Fitting a nanobody to a fungal ubiquitin-like domain

An aspartate sits in a loop beside the strands of this target, a ubiquitin-like domain-containing protein from Agaricomycetes incertae sedis, offering a negative charge and hydrogen-bonding oxygens to a binder. All structures and binding effects here, however believable, are computed rather than measured.

Target: MLVQVVTSTGEEVYFKIKRGTKLKKLQGAYAAKVGKDVNTFRFLYDGNRINDDDTPASLDMENDDTIDVMVEQVGGNV

Starting nanobody: QVQLVESGGGLVQAGGSLRLSCAASGSISSFKRAGWYRQAPGKQRELVAAITKYGNTIYADSVKGRFTLSRDNAKNTVYLQMNSLKPEDTAVYYCNVLLGEQYWGQGTQVTVSS

Backbone model:
Amino acid sequence: MLVQVVTSTGEEVYFKIKRGTKLKKLQGAYAAKVGKDVNTFRFLYDGNRINDDDTPASLDMENDDTIDVMVEQVGGNV
Amino acid sequence: QVQLVESGGGLVQAGGSLRLSCAASGSISSFKRAGWYRQAPGKQRELVAAITKYGNTIYADSVKGRFTLSRDNAKNTVYLQMNSLKPEDTAVYYCNVLLGEQYWGQGTQVTVSS
């Protein structure tokens, strides 16, 4: 199935994943693609943080559903 | 094609409020995601708030508790209520919708003076 990742800057990245595959795999693939540690990101489906054991099946995801990627808040300009 | 018309931007003093509106041509009930991004001069565009097709909302940490995103499917409009505005909220705010591809508004300036 296709999953669309939307970044905090509004860019889109598409992933093909099986419904039974842990979404942690997608998170790792995204981090590798952008060249950053996966722990610098927060991944949300339908506004909720994705847990380590979640799959597209466990979240009842549909084809072309979106995942939002946020940068974990670190001390920035305030 | 989806056309987006933004309104509600302007100049406001710190601590004030503004309500942004984004009217879409066509039904927004079919959108996968709708929301707002902002870009201040010399900075990257950043997500402010988004609403999912199921009606749940996502907020940037910097605006959480101060901004409220909502949508009205009958009016094909997405609203951003901005309260307790700070000078660091000064930016051009862009309406954004995702259907099969992304559509962007022209941007509306929000300026928060101290």

Numbering runs sequentially along each chain. That aspartate is the target's Asp46, which faces the nanobody's CDR2 loop. CDR1 lies near the target's Asp64 and Asp68, while CDR3 and the framework meet the stretch from its Gln4 to Glu12. All substitutions are in the nanobody.

1. The first mutant changes threonine 52 to histidine in CDR2 and leucine 98 to isoleucine in CDR3. Predicted binding is stronger. His52 stays against the target's Asp46 but moves its hydrogen bond to Asp68. Ile98 leaves the target's Gln4 for Val6 and Thr66, plausible partners for a branched, nonpolar side chain. Either substitution could be responsible, and both enter the current lead.

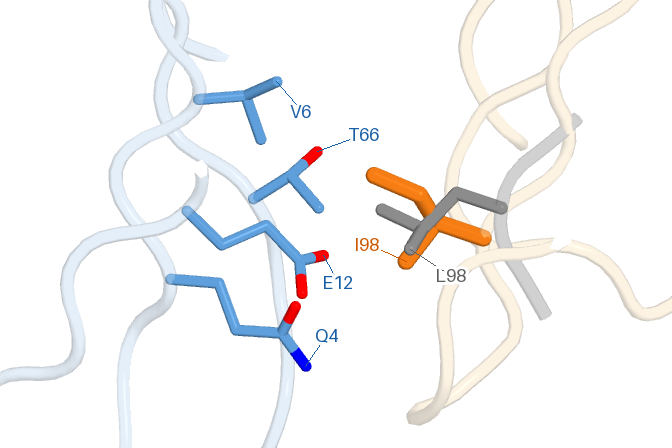
Leucine 98 to isoleucine near Gln4, Val6 and Thr66, with the old side chain gray, the new one orange and target residues blue. Only one of the repeated predictions is pictured each time, with dashes for its possible hydrogen bonds; only those that persist from model to model count as bonds in the text.

2. Changing arginine 33 to glycine in CDR1 and glycine 55 to aspartate in CDR2 brings a large predicted loss. Arg33 lies across the target's Val6 and Thr66 and forms a salt bridge with Asp68, all of which glycine gives up. Asp55 only grazes the target's Asp46, though extra negative charge may be unwelcome there.

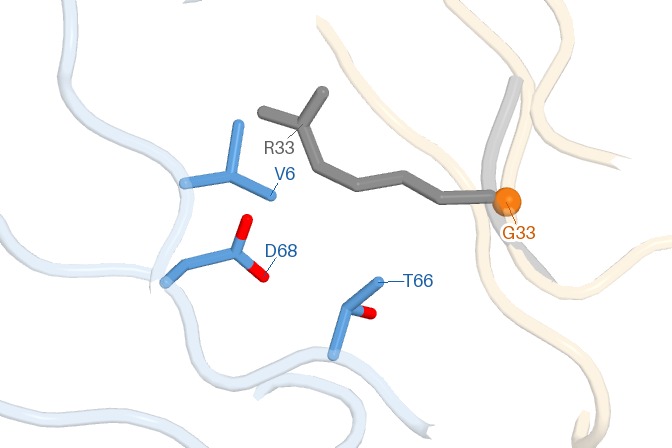
Arginine 33 to glycine beside the target's Val6, Thr66 and Asp68.

3. This mutant takes histidine 52 to threonine, tyrosine 54 to arginine and isoleucine 58 to phenylalanine in CDR2, plus isoleucine 98 to asparagine. The predicted effect is negative. Thr52 hydrogen-bonds to the target's Asp46 instead of Asp68, while Arg54 and Phe58 keep their predecessors' partners. Polar Asn98 trades packing on the target's Val6 and Thr66 for a hydrogen bond to Gln4, possibly a poor exchange.

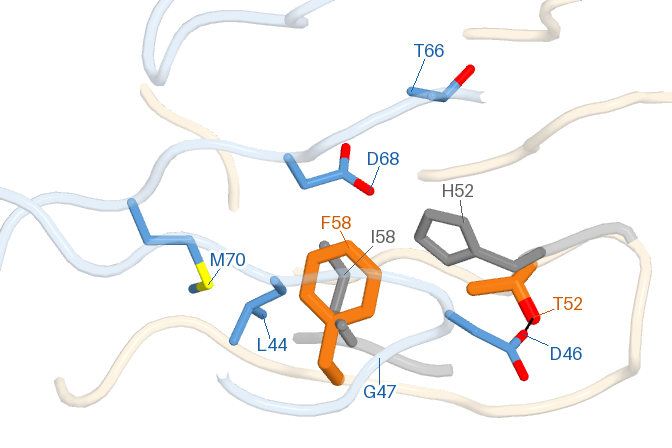
Isoleucine 58 to phenylalanine and histidine 52 to threonine near the target's Leu44, Asp46 and Asp68.

4. With tyrosine 54 to histidine and asparagine 56 to histidine, both in CDR2, predicted binding is about the same. His54 gains a hydrogen bond to the target's Asp46, while His56 loses those Asn56 makes there. The changes may offset each other, and the current lead stays.

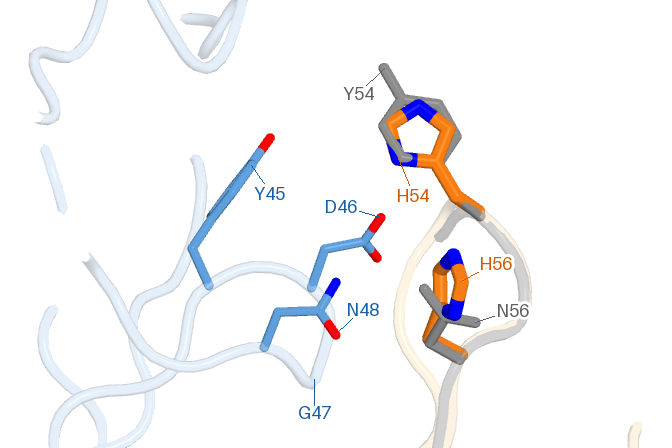
Asparagine 56 to histidine and tyrosine 54 to histidine around the target's Asp46.

5. Next come lysine 32 to histidine and arginine 33 to isoleucine in CDR1, with tyrosine 54 to leucine and isoleucine 58 to threonine. The set is predicted to destabilize the complex greatly. No reliable binding arrangement emerges, so new contacts are unknown. Removing the charges that pair with the target's Glu62, Asp65 and Asp68 may contribute.

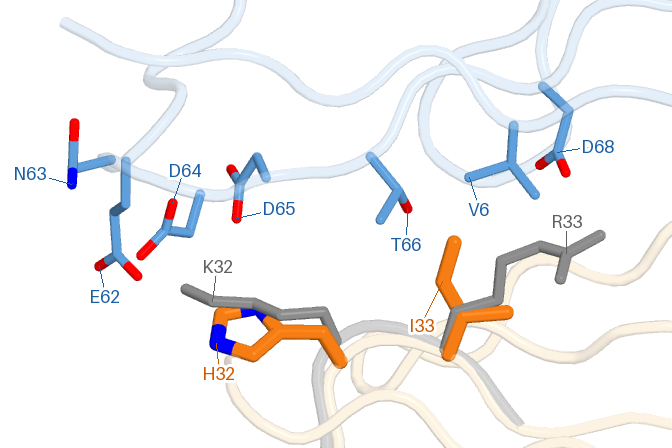
Lysine 32 to histidine and arginine 33 to isoleucine, overlaid on the earlier pose near the target's Glu62, Asp65 and Asp68.

6. Arginine 33 to glutamate joins histidine 52 to arginine, glycine 55 to arginine and asparagine 56 to lysine. Predicted binding is far weaker, and the nanobody again cannot be placed with confidence. Glu33 would bring negative charge toward the target's Asp68, and the long CDR2 side chains might crowd its Asp46 loop.

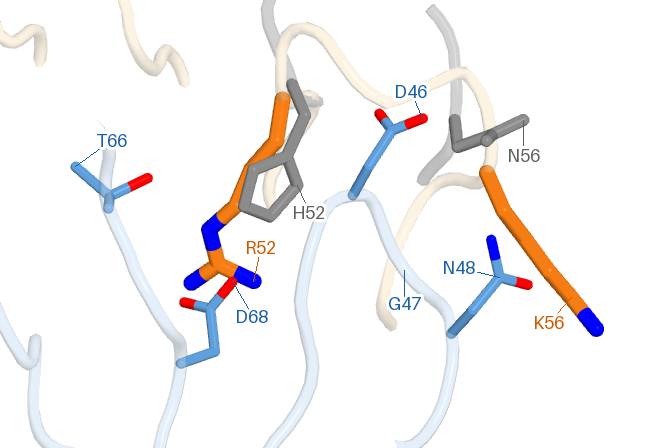
Histidine 52 to arginine and asparagine 56 to lysine, superimposed on the earlier pose near the target's Asp46 and Asp68.

7. Serine 29 to alanine in CDR1, histidine 52 to threonine, tyrosine 54 to arginine and glycine 100 to aspartate in CDR3 give a predicted loss. Position 29 makes no lasting contact either way. Thr52 and Arg54 both engage the target's Asp46, the latter through a salt bridge. Perhaps outweighing this, position 100 loses its backbone hydrogen bond to the target's Gln4, and Lys32 lets go of its Glu62.

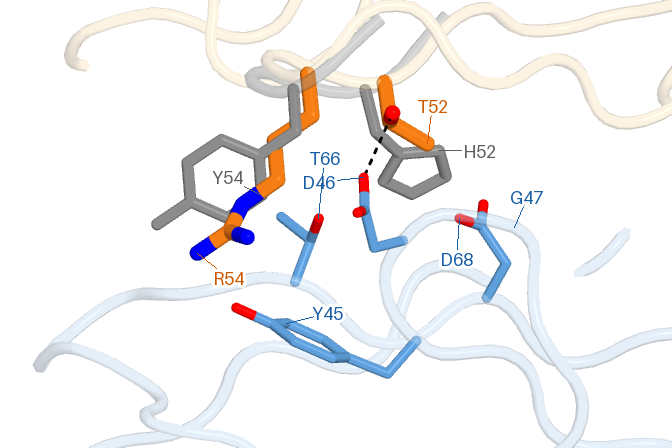
Histidine 52 to threonine and tyrosine 54 to arginine beside the target's Asp46 and Asp68.

8. Here CDR2 takes histidine 52 to serine, glycine 55 to leucine and tyrosine 59 to leucine, alongside isoleucine 98 to leucine. Predicted binding is weaker. Ser52 bonds to the target's Asp46 rather than Asp68, and Leu98 keeps its Thr66 but loses Val6. Leu55 and Leu59 offer little contact, and Lys32 loses its salt bridges, so no single cause stands out.

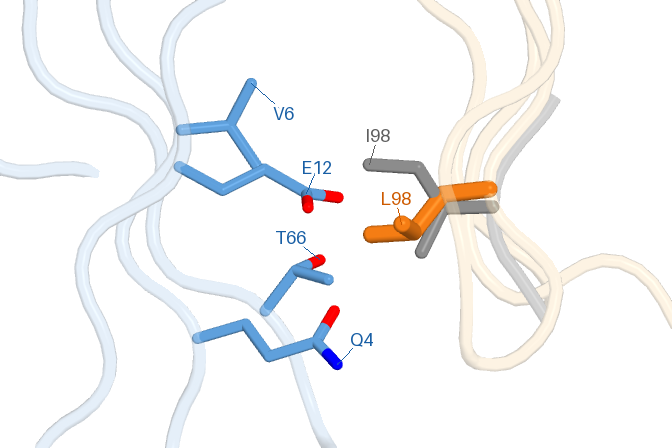
Isoleucine 98 to leucine near the target's Val6 and Thr66.

9. Pairing histidine 52 to threonine with leucine 99 to serine in CDR3 leaves predicted binding essentially unchanged. Thr52 swaps a hydrogen bond to the target's Asp68 for one to Asp46, and position 99 has no steady partner. Either polar residue seems adequate at 52 in this setting, and the current lead stands.

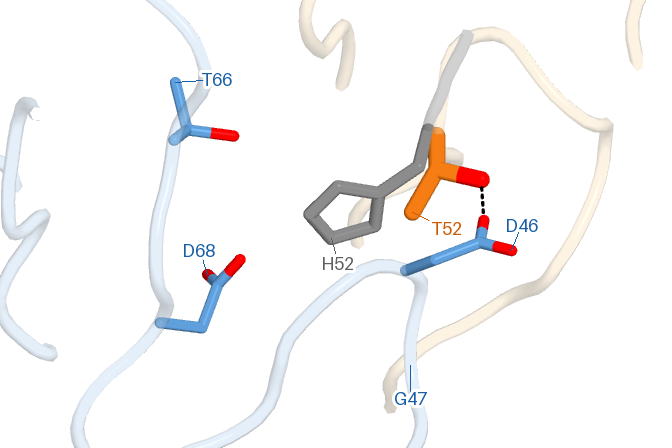
Histidine 52 to threonine by the target's Asp46 and Asp68.

10. Lysine 32 to isoleucine and tyrosine 54 to arginine together produce a predicted gain. Ile32 gives up salt bridges to the target's Glu62 and Asp65 and rests on Asp64, Asp65 and Thr66. Where Tyr54 touches only the target's Asp46, Arg54 also hydrogen-bonds to Tyr45 and forms a salt bridge with Asp60. That reach, absent in earlier Arg54 mutants, may explain the difference. His52 also gains a hydrogen bond to the target's Asp65. Both substitutions carry forward.

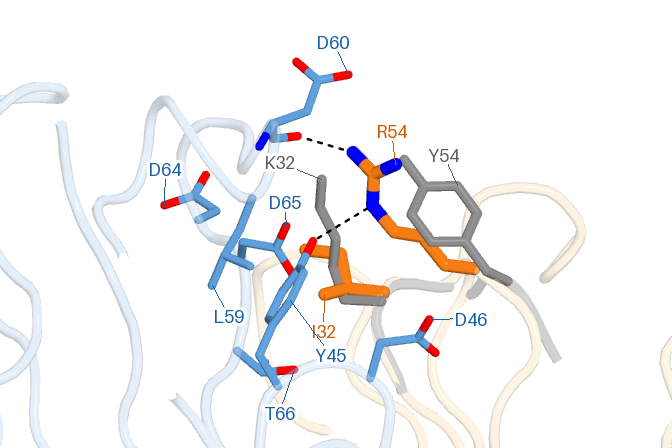
Lysine 32 to isoleucine and tyrosine 54 to arginine among the target's Tyr45, Asp60, Asp65 and Thr66.

11. Phenylalanine 31 to alanine and alanine 34 to serine in CDR1 accompany tyrosine 59 to glutamine and, in CDR3, glutamine 102 to aspartate. The predicted effect is positive. Positions 31, 34 and 59 have little or no target contact. Asp102 loses a hydrogen bond to the backbone of the target's Gly10 and sits near the like-charged Glu12. Ile32 shifts toward the target's Glu62 and Ile98 toward its Glu12, but the contacts do not explain the gain. This becomes the current lead.

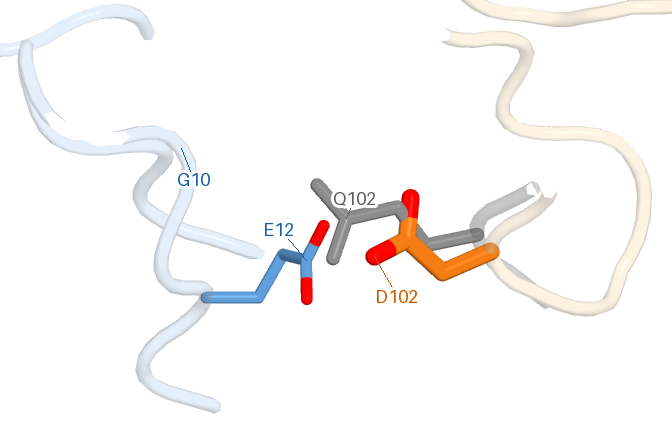
Glutamine 102 to aspartate beside the target's Gly10 and Glu12.

12. Isoleucine 32 to lysine with isoleucine 58 to phenylalanine makes predicted binding much weaker. Lys32 leaves the target's Glu62, Asp65 and Thr66 for Asp64, forming no salt bridge. Phe58 adds the target's Gly47 and Met70 to Leu44 and Asp68, but its bulk may displace CDR2, since Arg54 stops packing on Asp60.

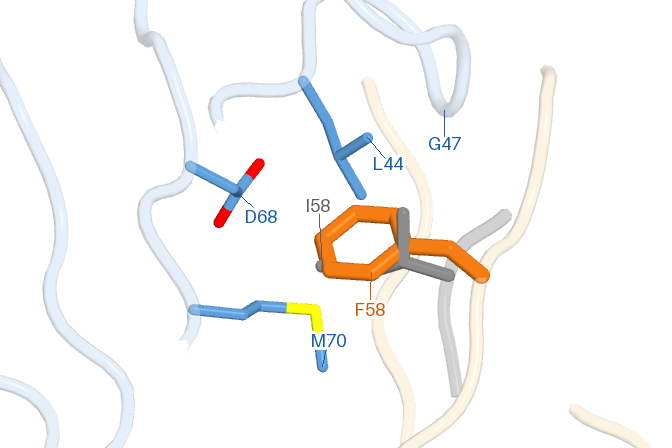
Isoleucine 58 to phenylalanine against the target's Leu44, Gly47, Asp68 and Met70.

13. Reverting serine 34 to alanine, arginine 54 to tyrosine, glutamine 59 to tyrosine and aspartate 102 to glutamine has a strongly negative predicted effect. Ala34 and Tyr59 make no steady contact, and Gln102 regains its bond to the target's Gly10. Neutral Tyr54 still reaches the backbone of the target's Asp60 but cannot form the salt bridge, one plausible cost.

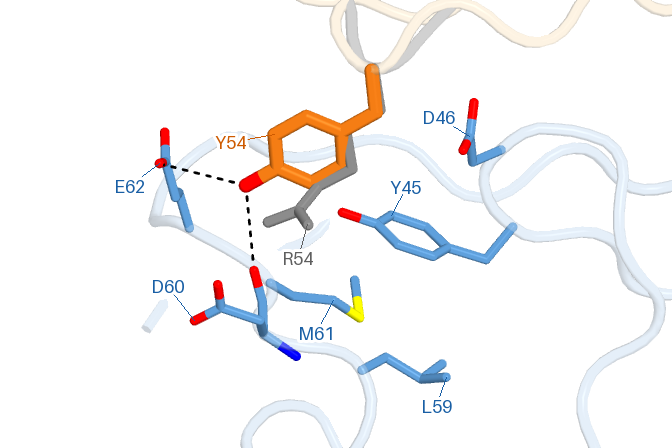
Arginine 54 to tyrosine near the target's Tyr45, Asp46 and Asp60.

14. Histidine 52 to threonine plus aspartate 102 to glutamine is predicted to destabilize the complex severely. Thr52 bonds to the target's Asp46 but loses Tyr45 and Asp65, while Gln102 again bonds to its Gly10. Histidine may matter more now that it reaches the target's Asp65, although position 102 could share the blame.

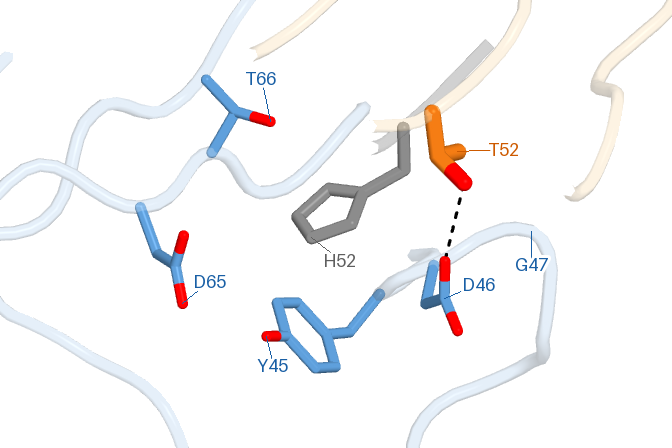
Histidine 52 to threonine near the target's Tyr45, Asp46 and Asp65.

15. Arginine 33 to asparagine and, in CDR2, lysine 53 to asparagine cause a steep predicted loss. No trustworthy pose results. The original residues form salt bridges with the target's Asp68 and Glu62, respectively, which short, neutral asparagines cannot replace.

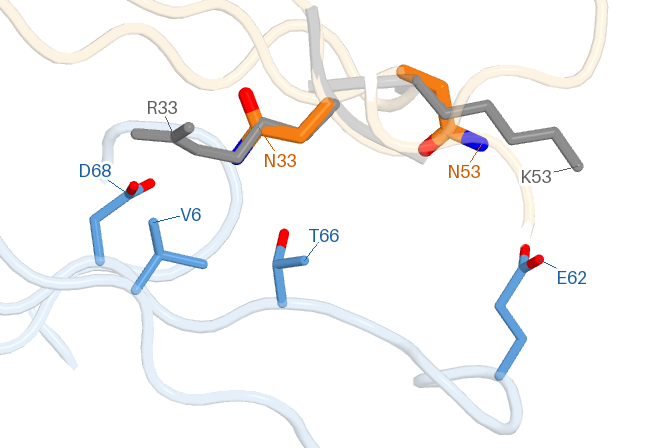
Arginine 33 to asparagine and lysine 53 to asparagine, laid onto the earlier pose near the target's Glu62 and Asp68.

16. This mutant combines alanine 31 to methionine, isoleucine 32 to lysine, glutamine 59 to tyrosine and aspartate 102 to methionine. The predicted effect is roughly neutral. Met31 and Tyr59 have no steady partners, Lys32 forms a salt bridge with the target's Glu62, and Met102 rests on its Gly10 and Glu12. Neither Ile32 nor Asp102 appears indispensable, and the current lead remains.

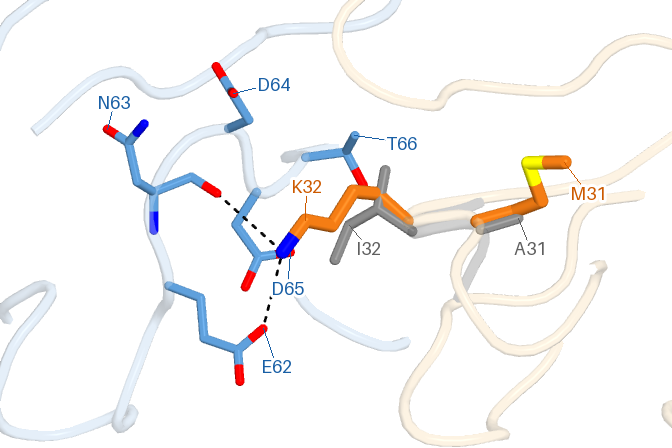
Isoleucine 32 to lysine and alanine 31 to methionine near the target's Glu62, Asp64 and Thr66.

The best design is mutant 11, with a confidently modelled interface and far stronger predicted binding than the start: QVQLVESGGGLVQAGGSLRLSCAASGSISSAIRSGWYRQAPGKQRELVAAIHKRGNTIQADSVKGRFTLSRDNAKNTVYLQMNSLKPEDTAVYYCNVILGEDYWGQGTQVTVSS

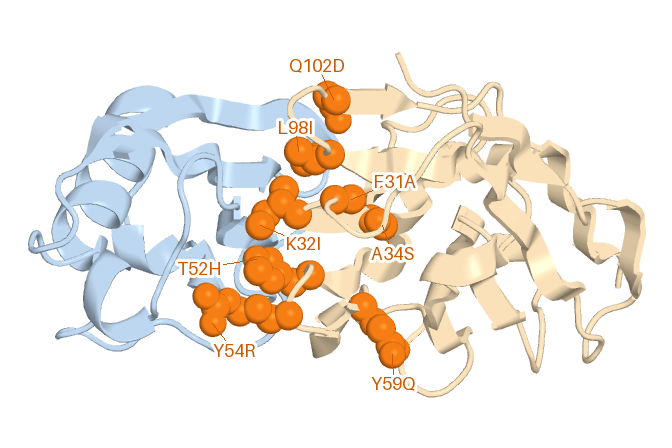
The final complex, with the target pale blue, the nanobody pale orange and side chains that differ from the start as orange spheres.

The predictions favor a binder that meets this acidic surface with well-placed positive charges: Arg33 at the target's Asp68, Lys53 at its Glu62 and Arg54 reaching its Asp60. Every mutant lacking Arg33 shows a large predicted loss, though each carries other substitutions. Around the target's Asp46 and Asp65, they favor hydrogen-bonding side chains such as the nanobody's His52 and Asn56. Isoleucine suits binder positions 58 and 98, while position 32 accepts isoleucine or, in some settings, lysine. The framework completes the interface along the target's Ser8 to Gly10 and at its Arg42.

The predictions argue against stripping those positive charges, or adding basic residues indiscriminately to CDR2. More tentatively, they disfavor phenylalanine at binder position 58 and, with the other improvements in place, a return to glutamine at 102.